# Side-chain substitutions in a minibinder against an HxlR-type helix-turn-helix protein

A surface that mixes charged side chains, small polar groups and tyrosine rings poses a chemical problem: a binder must make up for the water it displaces from polar atoms while also fitting the nonpolar ones. Here that surface belongs to an HTH hxlR-type domain-containing protein from Pseudomonadota, and the binder is an 80-residue minibinder that meets it with two helices.

Target sequence: MRSNDFSNMACPVADILSVLGDKWTGLLLRDLMLGKNRYNDLQKSSNITNSTLSDRLKNLEQNGLVRKQRYQTRPDRYEYCLTEQGTDMAWLIMAMAKIGTKWNLSGWKNVPLRFVNKETGMPVRLGLLDEDTGEEINLENVIPVTQMLKEMPEDSDAHA

Starting binder sequence: GPSDEQIDDFIEALREILSEDQQDQFYNIIDEIVDGIKNGEFDDGDELYEYVVGNIDDIDEEKKAAIKDAIDEFEEKVAQ

Modelled complex:
Amino acid sequence: MRSNDFSNMACPVADILSVLGDKWTGLLLRDLMLGKNRYNDLQKSSNITNSTLSDRLKNLEQNGLVRKQRYQTRPDRYEYCLTEQGTDMAWLIMAMAKIGTKWNLSGWKNVPLRFVNKETGMPVRLGLLDEDTGEEINLENVIPVTQMLKEMPEDSDAHA
Amino acid sequence: GPSDEQIDDFIEALREILSEDQQDQFYNIIDEIVDGIKNGEFDDGDELYEYVVGNIDDIDEEKKAAIKDAIDEFEEKVAQ
Repeated sequence: MRSNDFSNMACPVADILSVLGDKWTGLLLRDLMLGKNRYNDLQKSSNITNSTLSDRLKNLEQNGLVRKQRYQTRPDRYEYCLTEQGTDMAWLIMAMAKIGTKWNLSGWKNVPLRFVNKETGMPVRLGLLDEDTGEEINLENVIPVTQMLKEMPEDSDAHA
Repeated sequence: GPSDEQIDDFIEALREILSEDQQDQFYNIIDEIVDGIKNGEFDDGDELYEYVVGNIDDIDEEKKAAIKDAIDEFEEKVAQ
């Protein structure tokens, strides 16, 4: 079972992975969410090279997730900001942080990254809600299903 | 074309020439300098020099000479 078996499969996960590319884009998105908006701050946060940083910022701009904008004049100073579309990546960053905190591969004594409600300051967490009941459910009760495009049934009476 | 290490060394050499206020202005254009080098958008070192000096205020003649030397060294290393 090789790539040919899945050549026609639509995959939104693959689409997002294509936008991310590698670890540098994910780390940049994290830093932008934390309010590190200036080139030098972004570069020093992960010790990313200038070449890689330039490429990843360009890709984020081209995908509509980031924009470069002026925040000061005399002299002009610029920052990189998440667009509205770019802020959707917060879902992914929060999921990564949830898993990373649980596994704690690096052995931190205190959780290094938390998410809070900006209005109340109280912690938030990711949960799964059943769309029918509104109750929180465990991940073990979730299964993925696919809606691969296939030929219609022979009677083709599925209108309405 | 230039390697990522060659570009990074060059950018850091320019940063070290500049004062703190000039560095803030330099950060405005680093992404375009890197992109232009990678895509061959600067015809020669003179064009790159003019771009850097033209976008940063109050560069004295000693620093202008240092910037030109850094560009010349970068071009020499890339040509090897």

All structures and changes in binding described here are computed, and none is measured. Each round modifies the current lead, initially the starting binder, and substitutions are carried forward only where stated.

## Round 1: D8Q and I30Y

Binder D8 lies against target T49 and hydrogen-bonds to the side chain and backbone of N50, while binder I30 rests on target Y39. With D8Q and I30Y installed, the binder is predicted to be far inferior. No reliable binding arrangement emerges, and either larger side chain could be responsible.

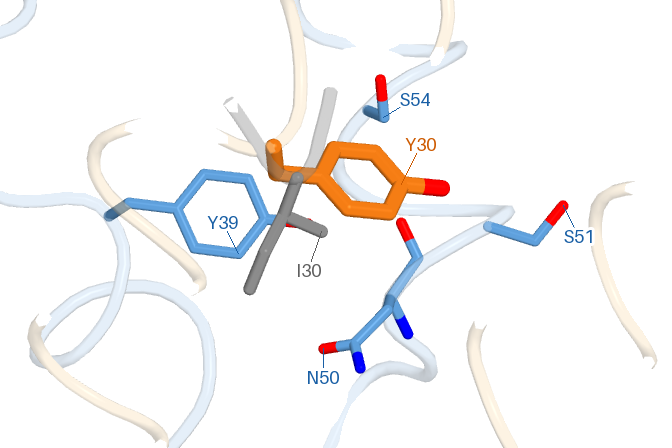
I30Y, with the old side chain in gray, the new one in orange, and target Y39, N50, S51 and S54 in blue. Dashes in these pictures mark polar contacts in a single prediction; the text counts only contacts that most of the models share.

## Round 2: R15A and I30E

Binder R15 hydrogen-bonds to target N40, and I30 contacts target Y39. Predicted affinity for the R15A/I30E variant falls sharply. The binder's placement becomes uncertain, perhaps through the lost hydrogen bond or the new charge beside an aromatic ring.

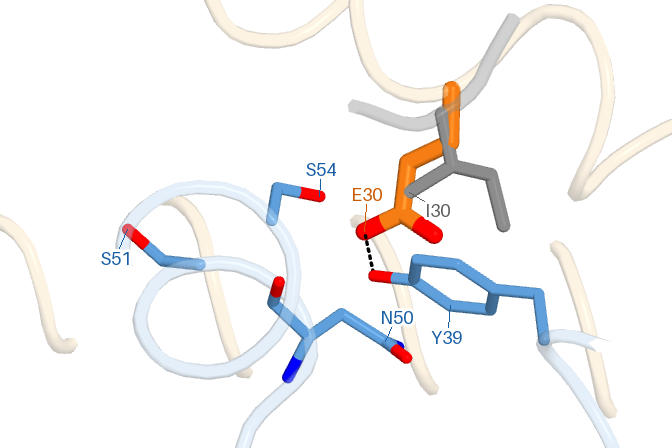
I30E with target Y39, N50, S51 and S54.

## Round 3: D31Y and K38T

Binder D31 bonds with target K68 and Y80 but sits near the like-charged E61; binder K38 engages target S51 and D55. In modelled binding, D31Y with K38T is neither a clear gain nor a loss.

The new tyrosine lies against target Y39, S54, K58 and Y80 and hydrogen-bonds to E61, while binder E32 pairs with target K68. The threonine gives up the salt bridge to target D55, so opposing effects may cancel.

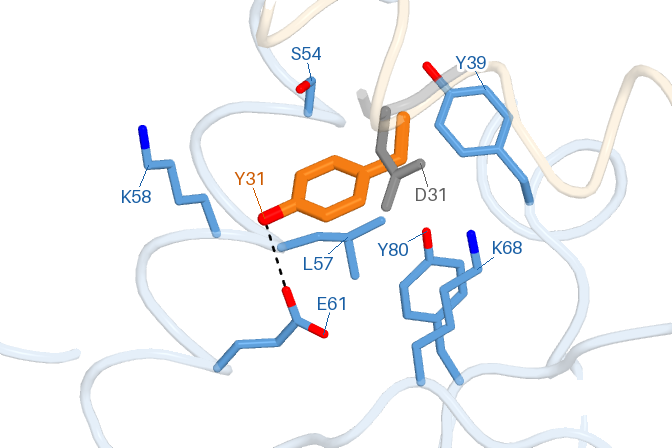
D31Y with target Y39, S54, K58, E61, K68 and Y80.

## Round 4: D4E and I30L

Binder D4 hydrogen-bonds to target S51, and I30 lies on target Y39. Under D4E and I30L, the interaction is expected to be strongly disfavoured. There is no dependable pose to explain this, although both substitutions are conservative, which suggests that shape matters at one position or both.

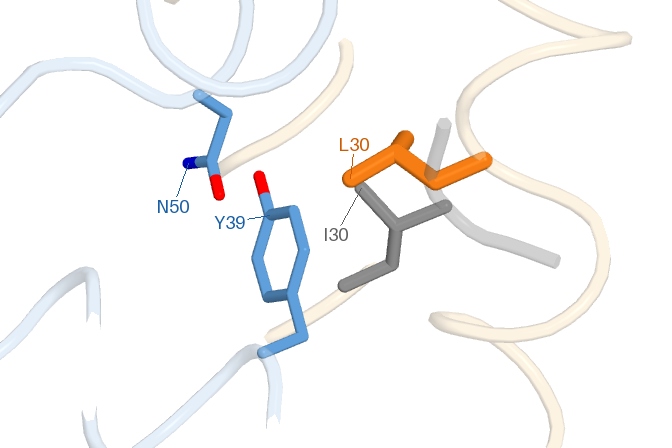
I30L with target Y39 and N50.

## Round 5: D31V

Binder D31 forms a salt bridge with target K68 and a hydrogen bond with Y80, close to E61. Evaluated alone, D31V helps predicted binding, and the variant becomes the current lead.

Valine nestles against target Y39 and S54, and binder E32 takes over the bridge to target K68. Replacing a repelled carboxylate with nonpolar contact probably helps. Tyrosine may have offered a similar benefit, masked by K38T.

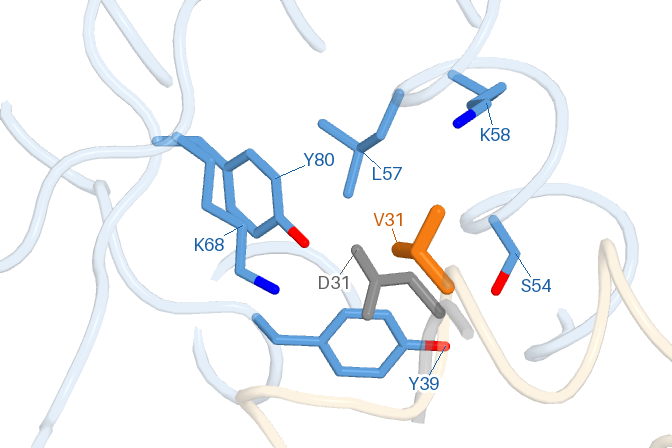
D31V with target Y39, S54, L57, K58, K68 and Y80.

## Round 6: D24E and N28D

Binder D24 pairs with target R77, while N28 hydrogen-bonds to target K68 and the backbones of D76 and Y78. With D24E and N28D installed, the binder is predicted to be superior, and both join the current lead.

E24 forms salt bridges with target R38 and R77. D28 also pairs with target R77 and keeps the Y78 backbone bond. Longer reach and added negative charge plausibly suit this basic patch, though neither substitution can be credited alone.

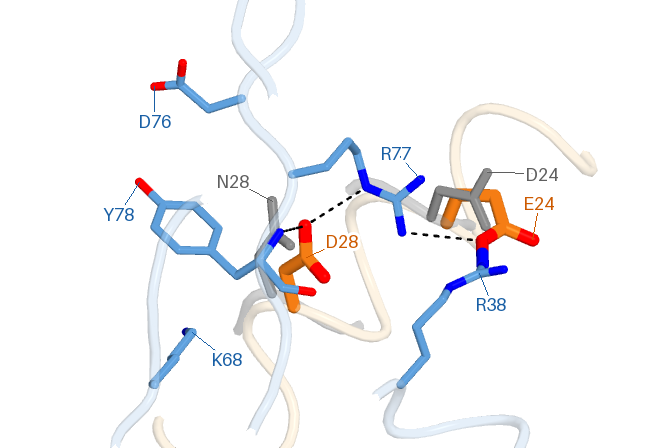
N28D and D24E with target R38, K68, D76, R77 and Y78.

## Round 7: E24D and D28E

Binder E24 and D28 both pair with target R77, and the former also reaches target R38. Predicted affinity for the E24D/D28E variant goes down. Neither new residue keeps a salt bridge. Since total charge is unchanged, the placement of the carboxylates appears to matter.

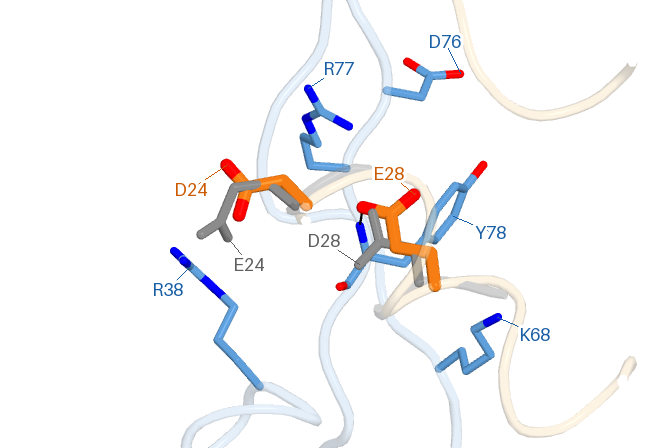
D28E and E24D with target R38, K68, R77 and Y78.

## Round 8: Y27I

Binder Y27 rests against target Y39 and N40. In computed binding, Y27I is about level with the current lead. Isoleucine touches the same residues, and binder R15 gains a hydrogen bond to target N40, suggesting that the ring is dispensable.

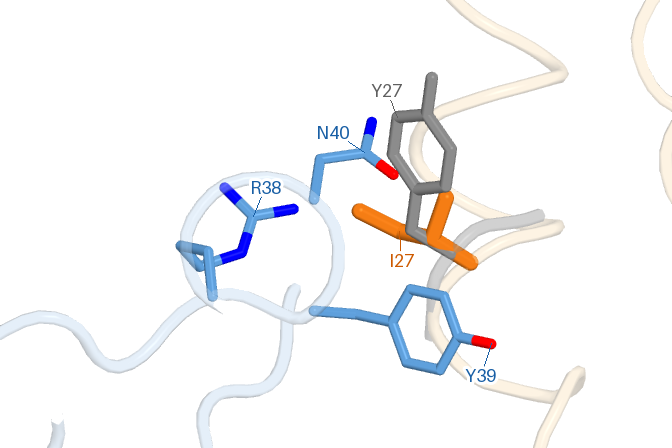
Y27I with target R38, Y39 and N40.

## Round 9: D8S and E24V

Binder D8 engages target T49 and N50, and E24 bridges target R38 and R77. Under D8S and E24V, the modelled interaction is heavily disfavoured. Serine bonds instead to the target S51 backbone, and valine touches target R77 without pairing with its charge. Either loss of polar contacts could contribute.

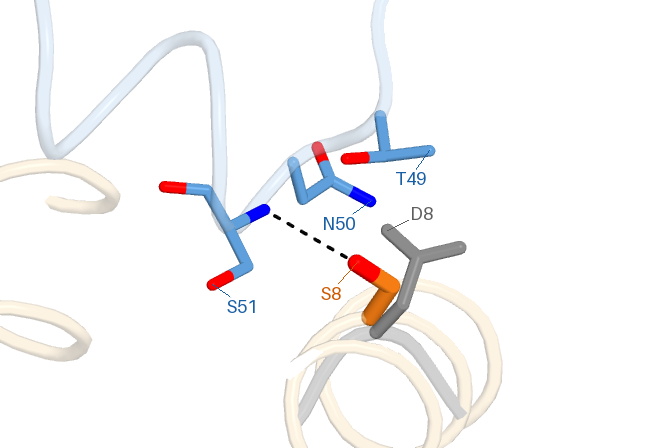
D8S with target T49, N50 and S51.

## Round 10: I11R

Binder I11 sits against target N50. On evaluation, I11R badly hurts predicted binding. The complex has no well-defined arrangement, possibly because a long, charged side chain cannot fit where a compact hydrophobic one did.

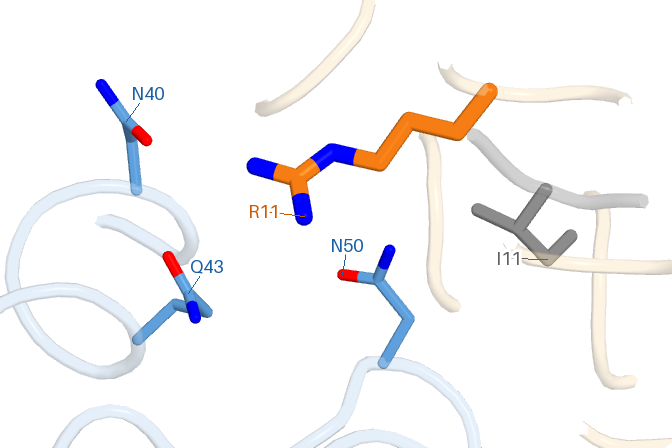
I11R with target N40, Q43 and N50.

## Round 11: D8Y

Binder D8 touches target T49 and hydrogen-bonds to N50. Carrying D8Y, the design is predicted to be a much poorer binder. It cannot be placed reliably. This single substitution shows that position 8 is sensitive in itself, probably because a bulky ring cannot reproduce the short-range polar contacts.

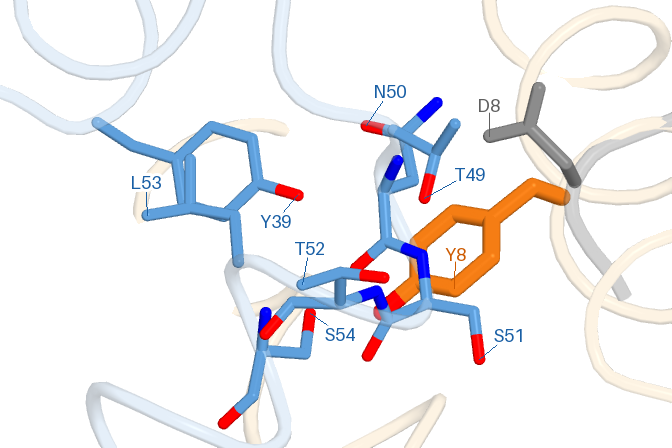
D8Y laid onto the earlier design's pose, with target Y39, T49, N50, S51 and nearby residues.

## Round 12: D4S and D8L

Binder D4 and D8 hydrogen-bond to target S51 and N50, respectively. Computed affinity for the D4S/D8L variant drops steeply. No trustworthy pose results. Leucine's side chain cannot hydrogen-bond, which is a plausible cause, but D4S may contribute.

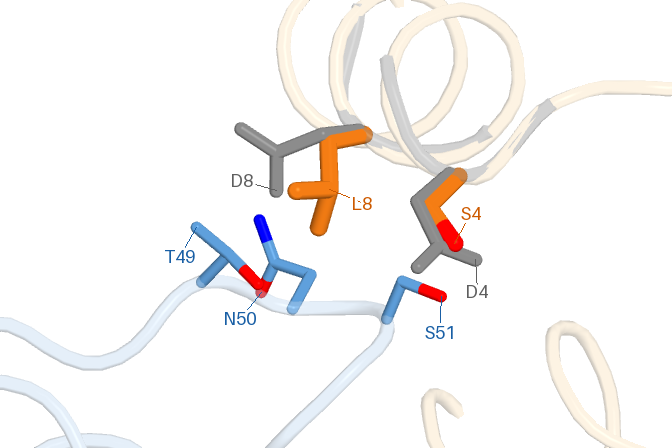
D8L and D4S laid onto the earlier design's pose, with target T49, N50 and S51.

## Round 13: E32D and V34E

Binder E32 pairs with target K68, and V34 touches target S54. In predicted binding, E32D with V34E is a large step backward.

Both contacts survive, but on the other helix binder D4 and D8 lose their hydrogen bonds to target S51 and N50, with D8 shifting to S51. An acid at position 34 may be repelled by target D55, though the contacts do not establish this.

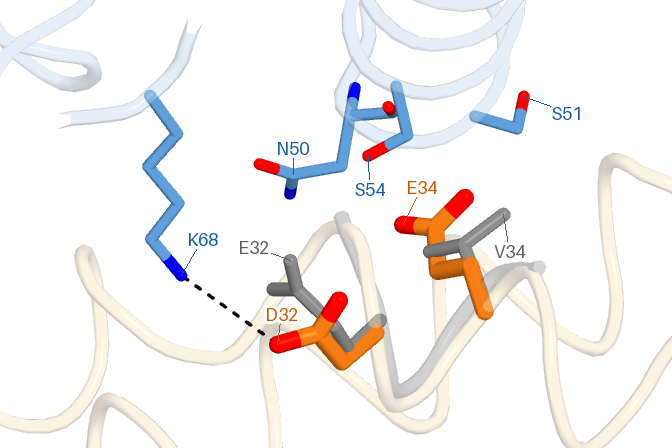
V34E and E32D with target N50, S51, S54 and K68.

## Round 14: Q25W and Y27L

Binder Q25 grazes target P75, and Y27 contacts target Y39 and N40. With Q25W and Y27L, association is expected to be disfavoured. Tryptophan settles on the proline and leucine keeps the tyrosine's partners, so the contacts leave the decline unexplained.

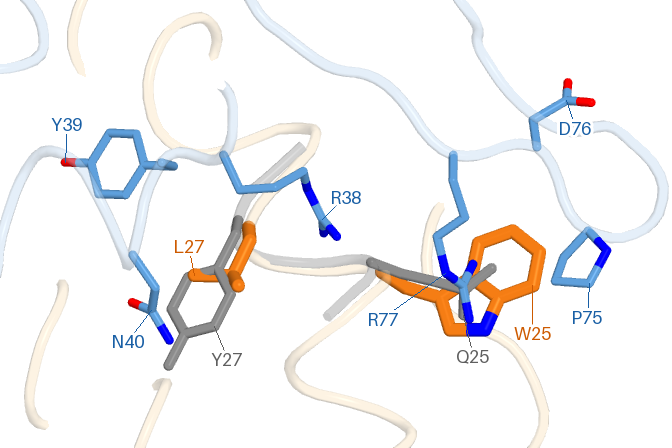
Y27L and Q25W with target Y39, N40, P75 and R77.

## Round 15: Y27R and D28W

Binder Y27 lies on target Y39 and N40, while D28 engages target K68, R77 and Y78. Evaluated together, Y27R and D28W severely hurt modelled binding. No convincing complex forms. Removing an acid and adding a cation near target arginines may be costly, as may the bulk of tryptophan.

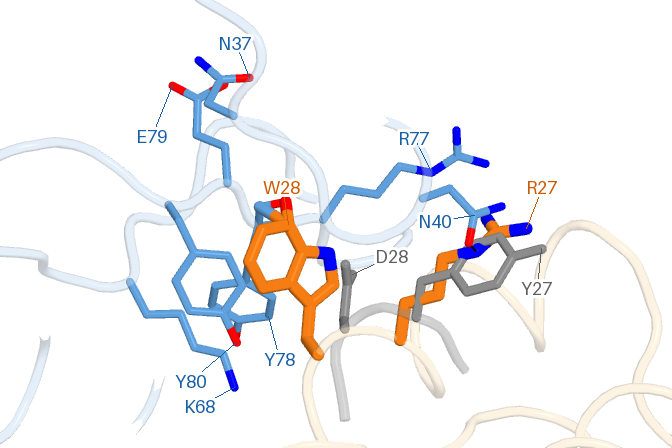
D28W and Y27R with target N40, K68, R77, Y78 and Y80.

## Round 16: D8N

Binder D8 contacts target T49 and bonds to the side chain and backbone of N50. With D8N installed, the binder is predicted to be roughly equivalent. Asparagine preserves these contacts, implying that size and hydrogen bonding matter more here than charge.

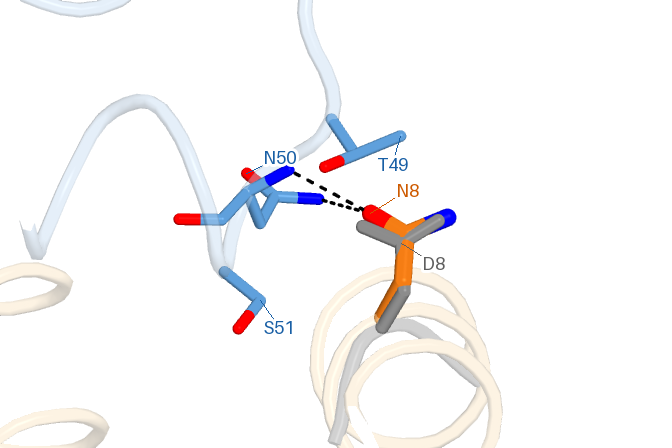
D8N with target T49, N50 and S51.

## Round 17: Y27N and V34N

Binder Y27 touches target Y39 and N40, and V34 touches target S54. Predicted affinity for the Y27N/V34N variant goes up, making it the current lead.

N27 still meets target Y39, while N34 retains target S54 and adds a hydrogen bond to D55. Binder D8 trades its bond with the target N50 side chain for one with S51. Binder D4 loses its hydrogen bond and nears target D55, and E24 releases target R38. The new bond from N34 may outweigh these costs, but neither substitution is tested alone.

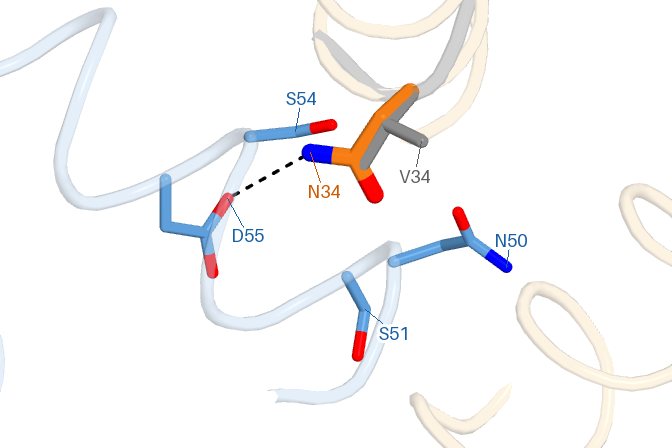
V34N with target N50, S51, S54 and D55.

## Round 18: E32R

Binder E32 forms a salt bridge with target K68. In computed binding, E32R is a major step backward from the current lead. Arginine finds no stable partner on the target, and the likely cause is that charge reversal removes the attraction to the lysine.

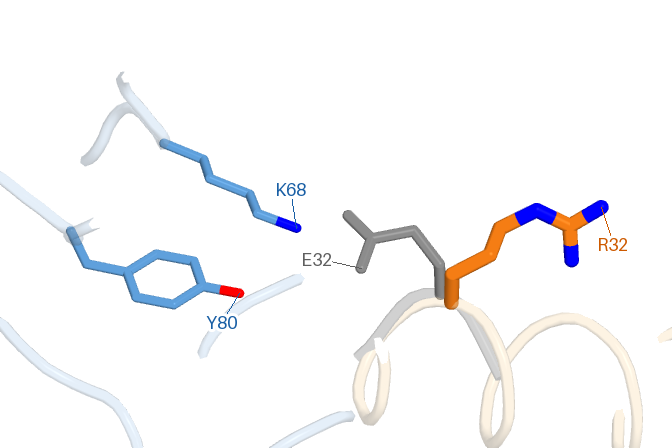
E32R with target K68 and Y80.

## Round 19: D4H and D8Q

Binder D4 touches target S51 near D55, while D8 bonds to the target N50 and S51 backbones and the S51 side chain. Under D4H and D8Q, the predicted interaction is strongly disfavoured.

Histidine hydrogen-bonds to target S51 and T52, but glutamine keeps only the backbone bonds. Binder R15, E24 and Q25 also lose contacts, suggesting that the larger residues shift the binder's seating.

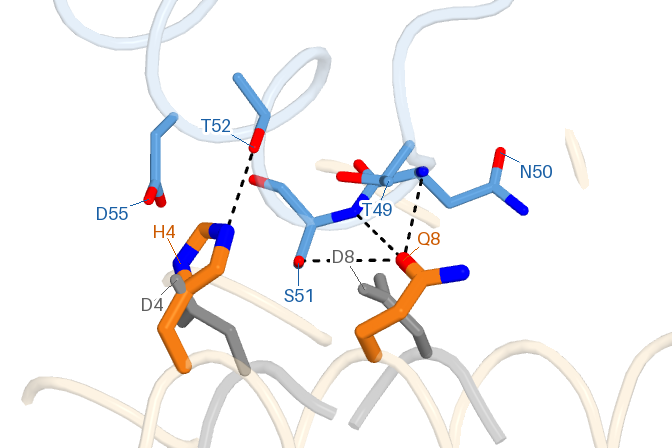
D8Q and D4H with target T49, N50, S51, T52 and D55.

## The final design

The best design is the round 17 variant, which carries D24E, Y27N, N28D, D31V and V34N. It has a confidently modelled interface and is predicted to bind far better than the starting binder.

Final sequence: GPSDEQIDDFIEALREILSEDQQEQFNDIIVEINDGIKNGEFDDGDELYEYVVGNIDDIDEEKKAAIKDAIDEFEEKVAQ

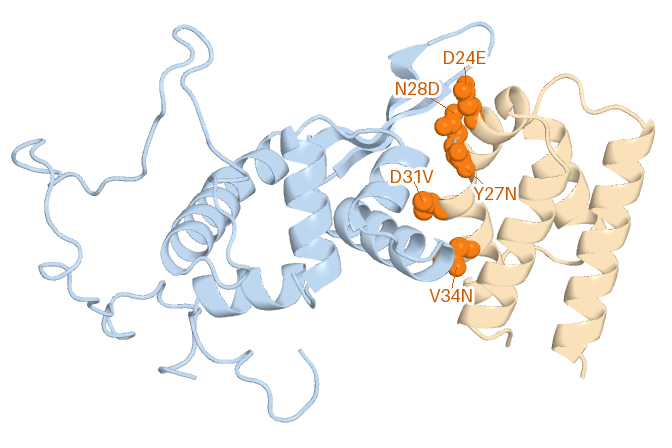
The final complex, with the target in pale blue, the binder in pale orange and side chains that differ from the start as orange spheres.

## What the predictions favour

On the binder's second helix, the predictions favour well-placed acids facing basic residues: E24 and D28 at target R77, E32 at target K68, and D35 at target K58. Position 31 favours nonpolar valine over aspartate, against target Y39, S54, L57 and K58. Target D55 is met by a neutral amide at position 34 and a lysine at 38, while position 27 does not need an aromatic ring.

On the first helix, they favour a short hydrogen-bonding side chain at position 8, aspartate or asparagine, beside target N50 and S51, with isoleucine at 11. Binder I30 also seems worth keeping against target Y39, although it is never changed alone.

The clearest things to avoid are a bulky ring at position 8 and arginine at 11 or 32. Paired substitutions also caution against an acid at 34, and against removing the acids at 24 and 28 or exchanging their lengths.